Designing a nanobody against a HicB antitoxin

The target is a type II toxin-antitoxin system HicB family antitoxin from Thioalkalivibrio.

Target sequence: MRYMSYGVRLSRDEAGRYLVTCRDVPEALTDGESQEEALREMGDALRVALAGYVTEGRPIPTPSLTRDGETIVEVDVD

Starting nanobody, numbered sequentially along the chain: DVQLVESGGGVVQPGGSLRLSCVASGYTFGFYLMGWYRQAPGKEREKVAHIFLNGRARYADSAKGRFTISRDESKNTVYLQMNSLRPEDTAAYYCRAESALYEEDYWGQGTLVTVSS

A model of the two together, with the target as the first chain:
């Protein structure tokens, strides 16, 4: 089992939903009705995006050092 | 170069349905937030819906419950299924591909939808 850990950023939109982004994996953009839902959806979005990198023969992006205000999301890449 | 081509517009009666398609070429489809916008005569362009890579979708209040956005990665295509159409849905409909990280923003040329009796 191999896990990658990416820093993600949550922000609230005008409707009170949580938008979640990952600067190392820009394709992994999603949202949720709560912080917990947004992070769960981001785990799935990262898994889908990284599978696409593998399918296209692209190297999986190396996680950057986490900045203040980011949350860690672990994703299984095996 | 990125190209977006919309199709599926036309004239329908109130209560009718249409399915719009947006075929994308010139880039890897999964790197962009895909969306549908519309512009009625004399009005500003407004967002109708967008869809994330993992299939999660968001809708404007005017579209909720009537419209469904979807994507098919194998065809590089985004769809807008429009049901229960109303005269106020009459507009030119545009596909948009955007990436905030790459500061890229592409629009299709539009497809016209007319809802009238």
């Amino acid at each position: 089992m191999r896990y990658m850990s990416y820093g993600v950023r949550l922000s609230r939109d005008e409707a009170g939903r949580y938008l979640v982004t990952c600067r190392d994996v820009p394709e992994a953009l999603t949202d949720g009705e709560s912080q917990e839902e947004a992070l769960r959806e981001m785990g799935d979005a990262l898994r889908v995006a990284l599978a696409g990198y593998v399918t296209e023969g692209r190297p999986i992006p190396t996680p950057s050092l986490t900045r203040d205000g980011e949350t860690i999301v672990e994703v299984d890449v095996d | 170069d990125v190209q977006l081509v919309e199709s599926g517009g036309g004239v329908v009666q109130p209560g009718g349905s249409l399915r719009l398609s947006c075929v994308a070429s010139g880039y890897t489809f999964g790197f962009y937030l895909m969306g549908w916008y519309r512009q009625a005569p004399g009005k500003e362009r407004e967002k109708v819906a967008h869809i994330f890579l993992n299939g999660r979708a968001r809708y404007a209040d005017s579209a909720k419950g009537r419209f469904t956005i979807s994507r098919d990665e194998s065809k590089n295509t985004v769809y807008l299924q429009m049901n229960s159409l109303r005269p106020e849905d009459t507009a030119a409909y545009y596909c948009r591909a955007e990436s905030a990280l790459y500061e890229e923003d592409y629009w299709g040329q539009g497809t016209l939808v007319t809802v009238s009796s």

Every structure and effect described here comes from computer prediction, not measurement.

1. Q: In which direction do the binder replacements leucine 53 to isoleucine (CDR2) and serine 99 to arginine (CDR3) push predicted binding? A: Sharply upward, and this variant becomes the working design. Ile53 gives up leucine's contact with target Glu27 and adds Ala45 to Val48 and Ala49, a nonpolar helical patch suited to a branched hydrocarbon. Ser99 had no lasting contact, whereas Arg99 forms a salt bridge with Glu27, despite lying near target Arg58. Binder Thr28 also gains target Gly52 and Glu56. Either replacement could drive the gain.

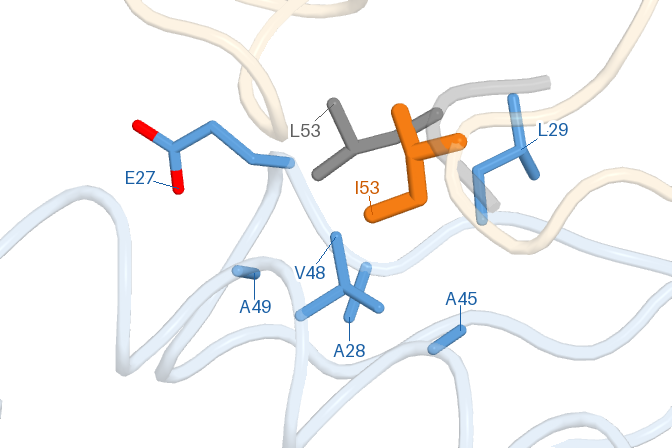
Leucine 53 to isoleucine near target Glu27, Ala45, Val48 and Ala49, with the old side chain gray, the new one orange and target residues blue. Only one of the repeated predictions is pictured each time, with dashes for its possible hydrogen bonds; the description keeps to bonds found in a majority of the models.

2. Q: Do asparagine 54 to valine (CDR2) and alanine 100 to tyrosine (CDR3) leave predicted binding unchanged? A: No, it falls steeply. Val54 rests against the target helix but cannot make asparagine's hydrogen bonds to target Thr30 and Glu41. Tyr100 reaches target Leu19, Thr21 and Leu29, where alanine only grazed Pro26. The lost hydrogen bonds may outweigh that added packing.

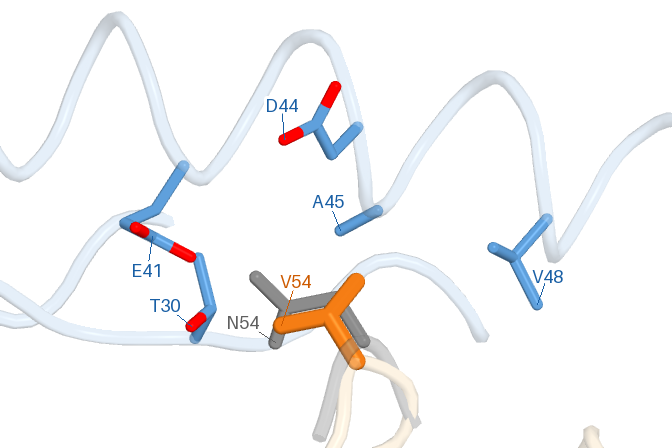
Asparagine 54 to valine near target Thr30, Glu41, Asp44, Ala45 and Val48.

3. Q: Keep, cut or indifferent: threonine 28 to serine with phenylalanine 31 to tyrosine, both in CDR1? A: Cut; predicted binding worsens. Ser28 preserves the hydrogen bond to target Glu56 but, lacking a methyl group, loses Gly52. Tyr31 retains the ring's contacts and adds hydrogen bonds to Glu56 and the backbone of target Gly52 and Tyr53. These may not repay the cost of taking a hydroxyl out of water.

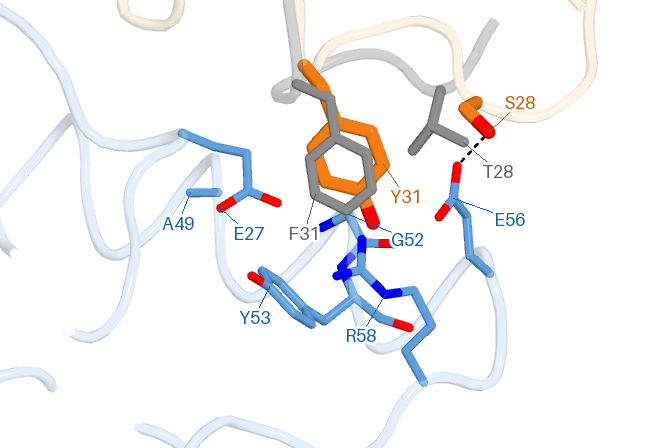
Phenylalanine 31 to tyrosine and threonine 28 to serine near target Glu27, Gly52, Tyr53 and Glu56.

4. Q: Which way do phenylalanine 31 to leucine (CDR1) and arginine 56 to tyrosine (CDR2) move predicted binding? A: Far downward. Leu31 picks up target Ala49 but loses Glu56. Arg56 made salt bridges with target Asp31, Glu33, Glu37 and Glu41; neutral Tyr56 lies against this acidic cluster and hydrogen-bonds to Glu37. Losing the ring at 31, placing one at 56, or both could be responsible.

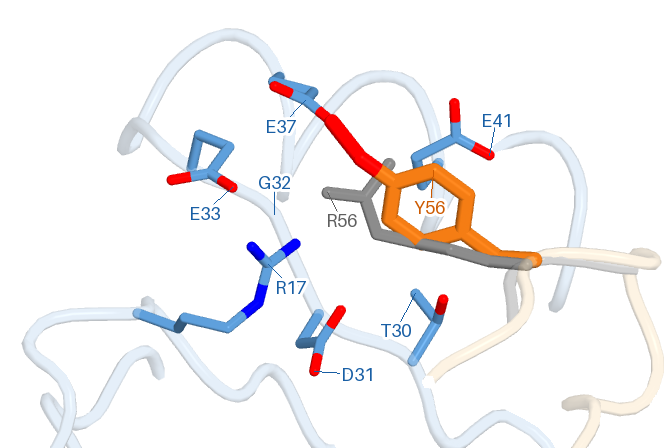
Arginine 56 to tyrosine near target Asp31, Glu33, Glu37 and Glu41.

5. Q: Does predicted binding stay the same with isoleucine 53 to alanine and arginine 99 to asparagine? A: No, it drops heavily, and the model cannot place the binder reliably. Alanine is probably too short to cover target Ala45, Val48 and Ala49, and asparagine has no charge to offer Glu27.

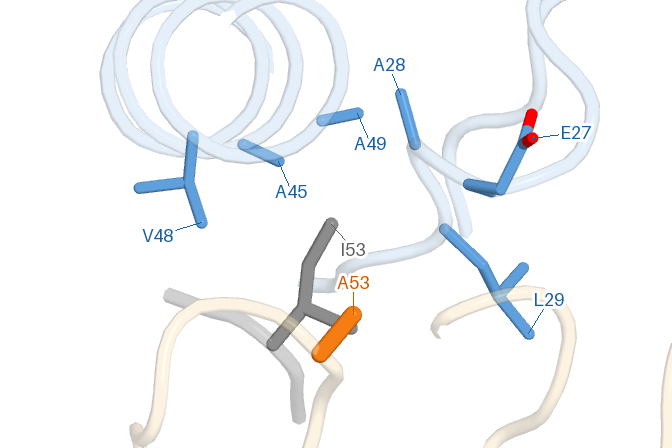
Isoleucine 53 to alanine near target Ala45, Val48 and Ala49.

6. Q: What is the call on glycine 30 to leucine (CDR1) with tyrosine 102 to arginine (CDR3): keep, cut or indifferent? A: Cut; modelled binding weakens. Leu30 meets target Gly52, where glycine made only glancing contacts. Like tyrosine, Arg102 lies against target Pro26, and it adds a salt bridge to Glu27. It also approaches target Arg58, so repulsion may offset that attraction.

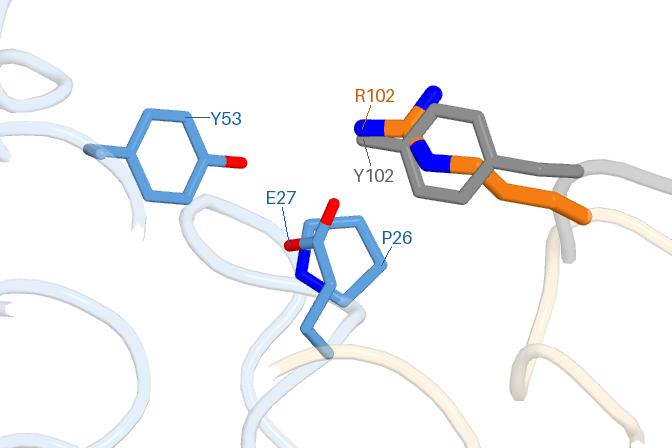
Tyrosine 102 to arginine near target Pro26, Glu27 and Tyr53.

7. Q: Where do arginine 99 to tryptophan and alanine 100 to tyrosine, both in CDR3, take predicted binding? A: Nowhere; it stays about level, and the working design stands. Trp99 forfeits the salt bridge and only brushes target Glu27, while Tyr100 again covers target Leu19, Thr21 and Leu29. Either the bridge is dispensable or the packing compensates. That Tyr100 is tolerated here points toward Val54 as the problem in variant 2.

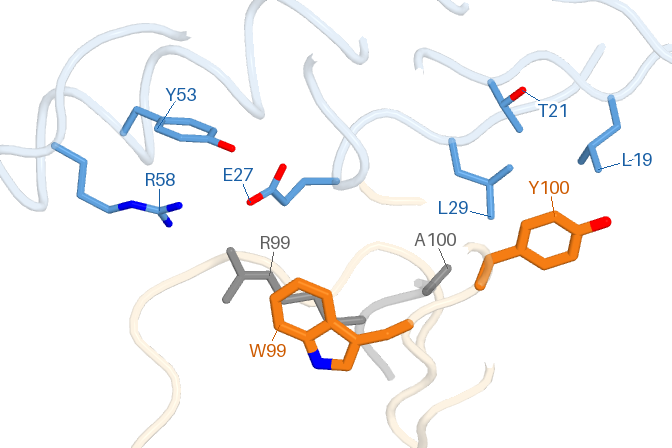
Arginine 99 to tryptophan and alanine 100 to tyrosine near target Leu19, Thr21, Glu27 and Leu29.

8. Q: Do isoleucine 53 to glycine and arginine 99 to serine leave computed binding unchanged? A: No, it goes far down, with no dependable binding arrangement. Glycine has no side chain for the target's Ala45, Val48 and Ala49 patch, and serine cannot form a salt bridge with Glu27. Since the starting design docked with Ser99, the emptied position 53 is the likelier cause.

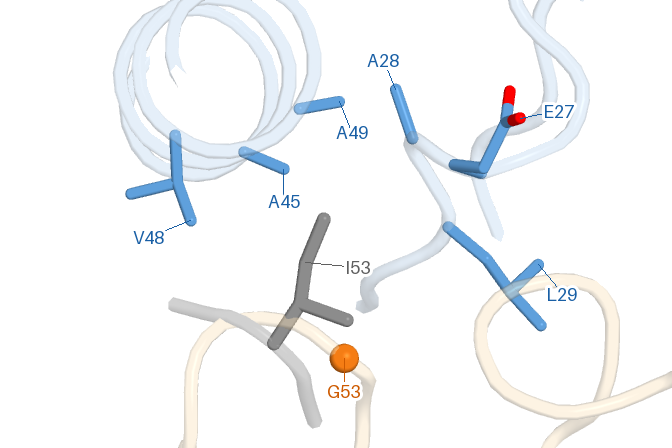
Isoleucine 53 to glycine near target Ala45, Val48 and Ala49.

9. Q: Keep, cut or indifferent: leucine 33 to tyrosine (CDR1) with isoleucine 53 to leucine? A: Cut; predicted binding is much worse. Tyr33 presses against target Leu29, which leucine hardly reached. Leu53 trades target Ala45 for Glu27, as in the starting design. Its different branching probably suits the nonpolar patch less well, though the bulkier Tyr33 may share the blame.

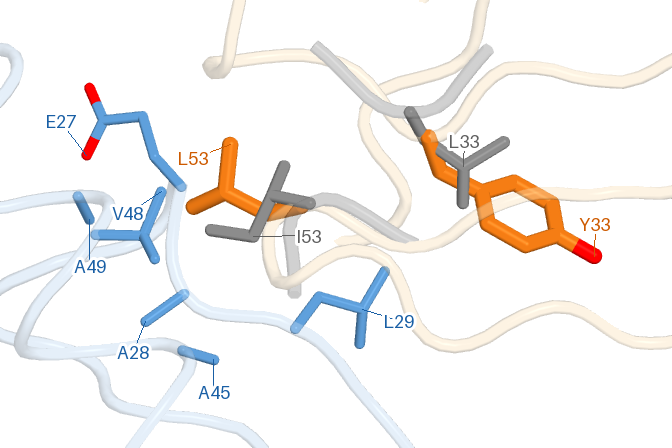
Isoleucine 53 to leucine and leucine 33 to tyrosine near target Glu27, Leu29, Ala45, Val48 and Ala49.

10. Q: In which direction do phenylalanine 52 to tyrosine and arginine 56 to threonine, both in CDR2, push predicted binding? A: Neither; it holds roughly steady, and the variant is set aside. Tyr52 keeps the ring against target Leu29, Thr30 and Asp31 and adds a hydrogen bond to Asp31. Thr56 replaces arginine's salt bridges with a hydrogen bond to target Glu41. Neutral polar groups can apparently serve this acidic surface too, at least in combination.

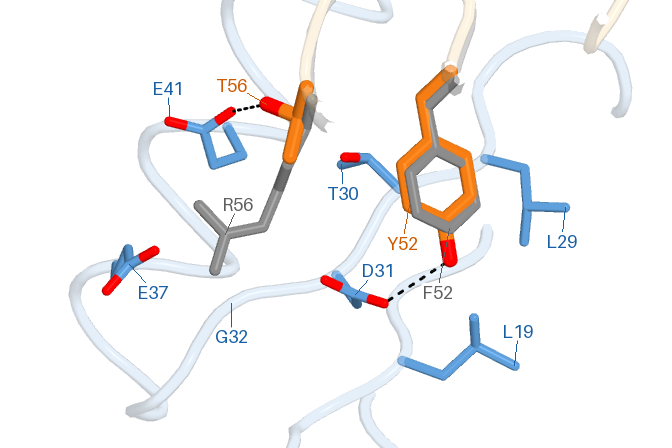
Arginine 56 to threonine and phenylalanine 52 to tyrosine near target Leu29, Thr30, Asp31, Glu37 and Glu41.

11. Q: Is predicted binding unchanged by isoleucine 53 to leucine with asparagine 54 to histidine? A: No, it declines. Leu53 again loses target Ala45. His54 adds packing and still hydrogen-bonds to target Glu41, but lacks asparagine's bonds to Thr30 and the Glu41 backbone. The compact amide seems the better match, although either replacement could explain the decline.

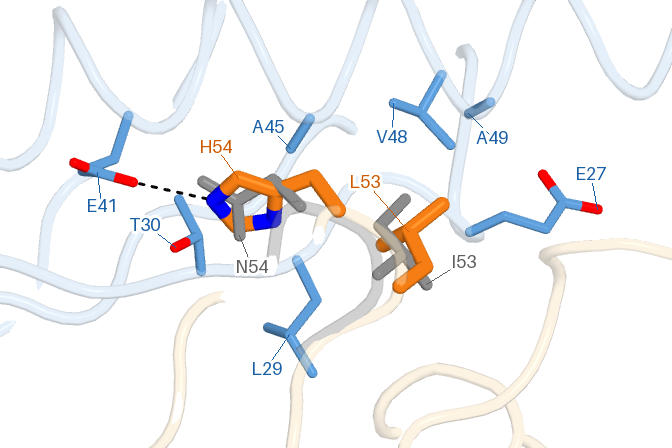
Asparagine 54 to histidine and isoleucine 53 to leucine near target Thr30, Glu41, Ala45, Val48 and Ala49.

12. Q: Keep, cut or indifferent: arginine 58 to glutamate (CDR2) with arginine 99 to glutamate? A: Cut; predicted binding worsens greatly, and the binder's placement becomes uncertain. Binder Arg58 paired with target Asp31 and Glu33, and Arg99 with Glu27. Reversing both charges probably turns those attractions into repulsions.

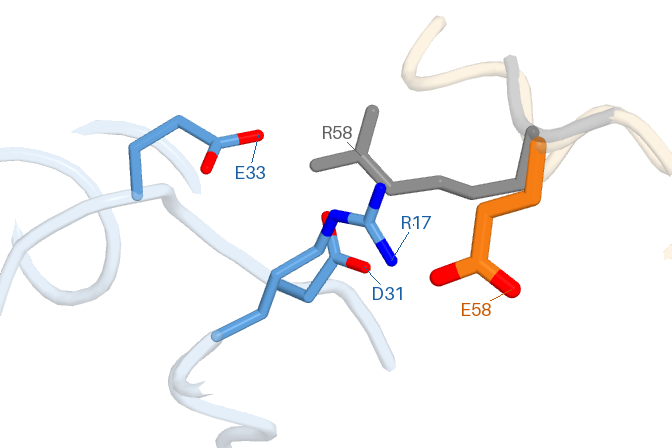
Arginine 58 to glutamate, laid onto the working design's pose, near target Arg17, Asp31 and Glu33.

13. Q: Which way do phenylalanine 31 to asparagine and arginine 56 to phenylalanine send predicted binding? A: Steeply downward, leaving no trustworthy complex to inspect. Asparagine lacks the broad face that covered target Glu27, Gly52, Tyr53 and Glu56, while Phe56 offers the acidic cluster neither charge nor hydrogen bonds. As in variant 4, the two effects cannot be separated.

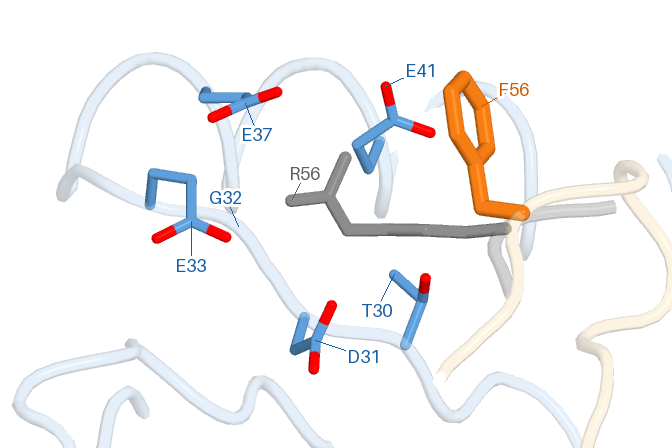
Arginine 56 to phenylalanine, laid onto the working design's pose, near target Asp31, Glu33, Glu37 and Glu41.

14. Q: Do leucine 33 to proline and tyrosine 102 to asparagine leave modelled binding unchanged? A: No, it goes down. Pro33 touches target Glu27 instead of grazing Leu29, and Asn102 loses tyrosine's hold on Pro26 and Glu27. In CDR2, Ile53 slips off target Val48 and Asn54 swaps Thr30 for Asp44. Proline may disturb the neighboring loop, and asparagine seems too small and polar to cover Pro26.

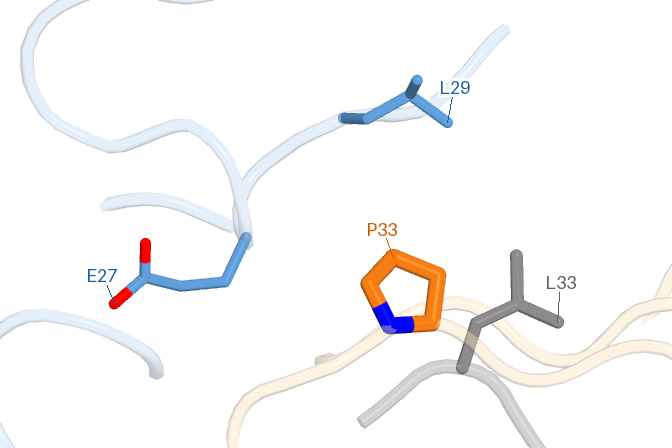
Leucine 33 to proline near target Glu27 and Leu29.

15. Q: What is the call on alanine 100 to proline with tyrosine 102 to leucine: keep, cut or indifferent? A: Keep; predicted binding improves, and this is now the working design. Pro100 settles on target Leu29, where alanine only skimmed Pro26, and may stiffen CDR3. Leu102 leaves Glu27 but stays on Pro26, a natural nonpolar partner. Binder Leu101 gains target Thr21, and Phe31 gains Ala49. The pair plausibly seats the loop better.

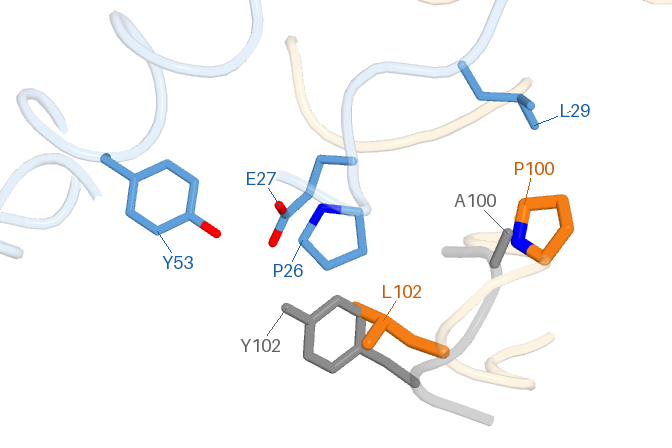
Tyrosine 102 to leucine and alanine 100 to proline near target Pro26, Glu27 and Leu29.

16. Q: In which direction do glycine 30 to arginine (CDR1) and arginine 58 to asparagine (CDR2) push predicted binding? A: Upward, so both enter the working design. Arg30 only skims target Gly52, Thr55 and Glu56, much as glycine skimmed Val48 and Ala49. Asn58 exchanges salt bridges with target Asp31 and Glu33 for a hydrogen bond to Asp31, and no longer sets a positive charge beside target Arg17. That relief may help, though Arg30 could contribute. Nearby, binder Asn54 gains a hydrogen bond to Asp44, while Arg56 loses its Glu41 bridge.

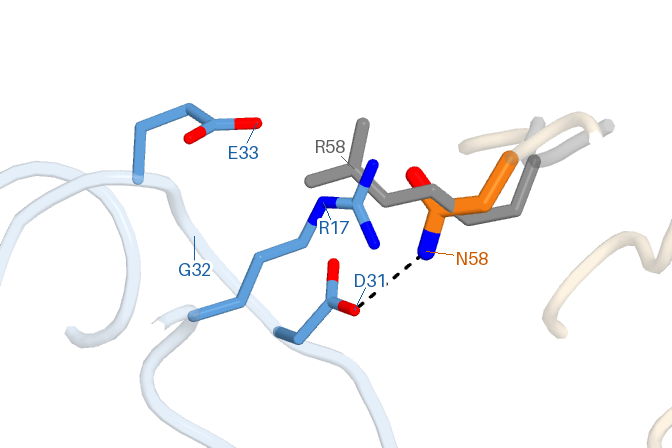
Arginine 58 to asparagine near target Arg17, Asp31 and Glu33.

17. Q: Does predicted binding stay put with proline 100 to leucine and leucine 101 to arginine, both in CDR3? A: No, it falls a long way. Leu100 still meets target Leu29, and Arg101 keeps Thr21 and Pro26 while adding a hydrogen bond to Thr21. The contacts do not explain the fall; lost rigidity or a charge on a largely nonpolar surface might.

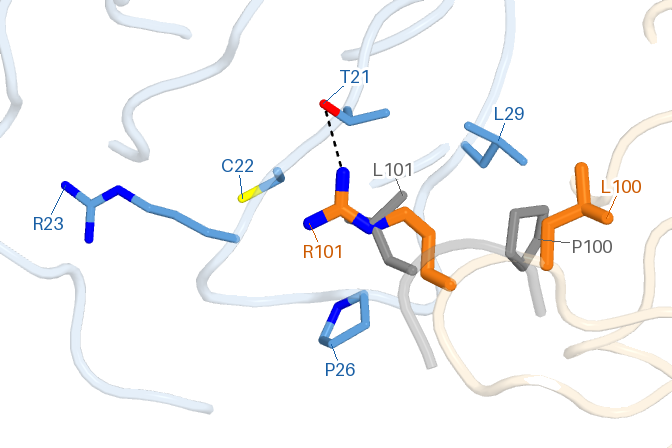
Leucine 101 to arginine and proline 100 to leucine near target Thr21, Pro26 and Leu29.

18. Q: Keep, cut or indifferent: isoleucine 53 to tyrosine with leucine 101 to histidine? A: Cut; computed binding is far weaker. Tyr53 leaves target Ala45 and Val48 and picks up Glu27, while His101 loses Pro26. The binder shifts, and although Arg30 finds Glu27, Phe31 comes away from target Ala49, Gly52 and Tyr53. Tyrosine may be too bulky for isoleucine's site.

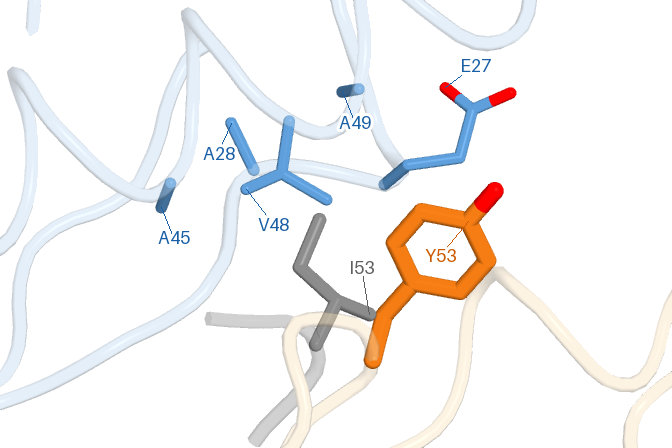
Isoleucine 53 to tyrosine near target Glu27, Ala45, Val48 and Ala49.

19. Q: Where do arginine 30 to glycine and isoleucine 53 to leucine take predicted binding? A: Downward. Gly30 loses arginine's light contact with the target helix. Leu53 holds Ala45, Val48 and Ala49 this time and adds Ala28, but binder Phe31 loses target Glu56 and Asn54 loses its bond to Thr30. Leucine may subtly displace its neighbors, or Arg30 may matter more than its contacts suggest.

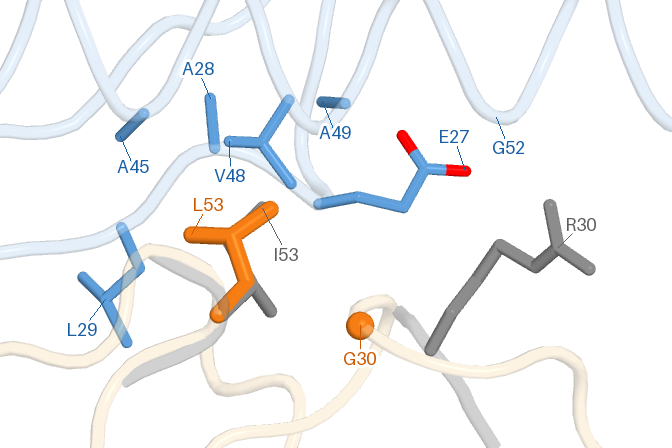
Isoleucine 53 to leucine and arginine 30 to glycine near target Ala28, Ala45, Val48, Ala49 and Gly52.

The best design overall is variant 16, which carries Arg30, Ile53, Asn58, Arg99, Pro100 and Leu102. It is predicted to bind far better than the start, through a confidently modelled interface.

Final sequence: DVQLVESGGGVVQPGGSLRLSCVASGYTFRFYLMGWYRQAPGKEREKVAHIFINGRANYADSAKGRFTISRDESKNTVYLQMNSLRPEDTAAYYCRAERPLLEEDYWGQGTLVTVSS

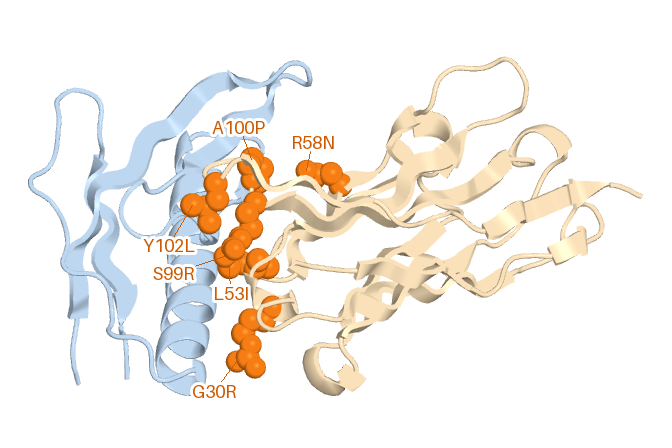
The whole final complex, with the target pale blue, the binder pale orange and side chains that differ from the start as orange spheres.

What does this target want? Bearing in mind that replacements always came in pairs, the predictions favor isoleucine at binder position 53, on target Ala45, Val48 and Ala49; every variant with leucine, tyrosine, alanine or glycine in its place fared worse. They favor Asn54 for hydrogen bonds to target Thr30, Glu41 and Asp44, Phe31 across the helix at Gly52 and Tyr53, and an aromatic ring at 52 along the target's Leu29 to Asp31.

Around target Asp31, Glu37 and Glu41, the predictions favor polar partners: arginine at 56 (or threonine together with Tyr52), and neutral asparagine at 58, beside target Arg17, tested together with Arg30. In CDR3 they favor nonpolar Pro100, Leu101 and Leu102 over target Leu29, Thr21 and Pro26, with Arg99 a suitable but replaceable partner for Glu27.

They argue against glutamates at 58 and 99 together, rings at 56 combined with loss of Phe31, tyrosine or proline at 33, and polar or charged residues at 101 and 102. An extra hydrogen bond or salt bridge is no guarantee of better predicted binding.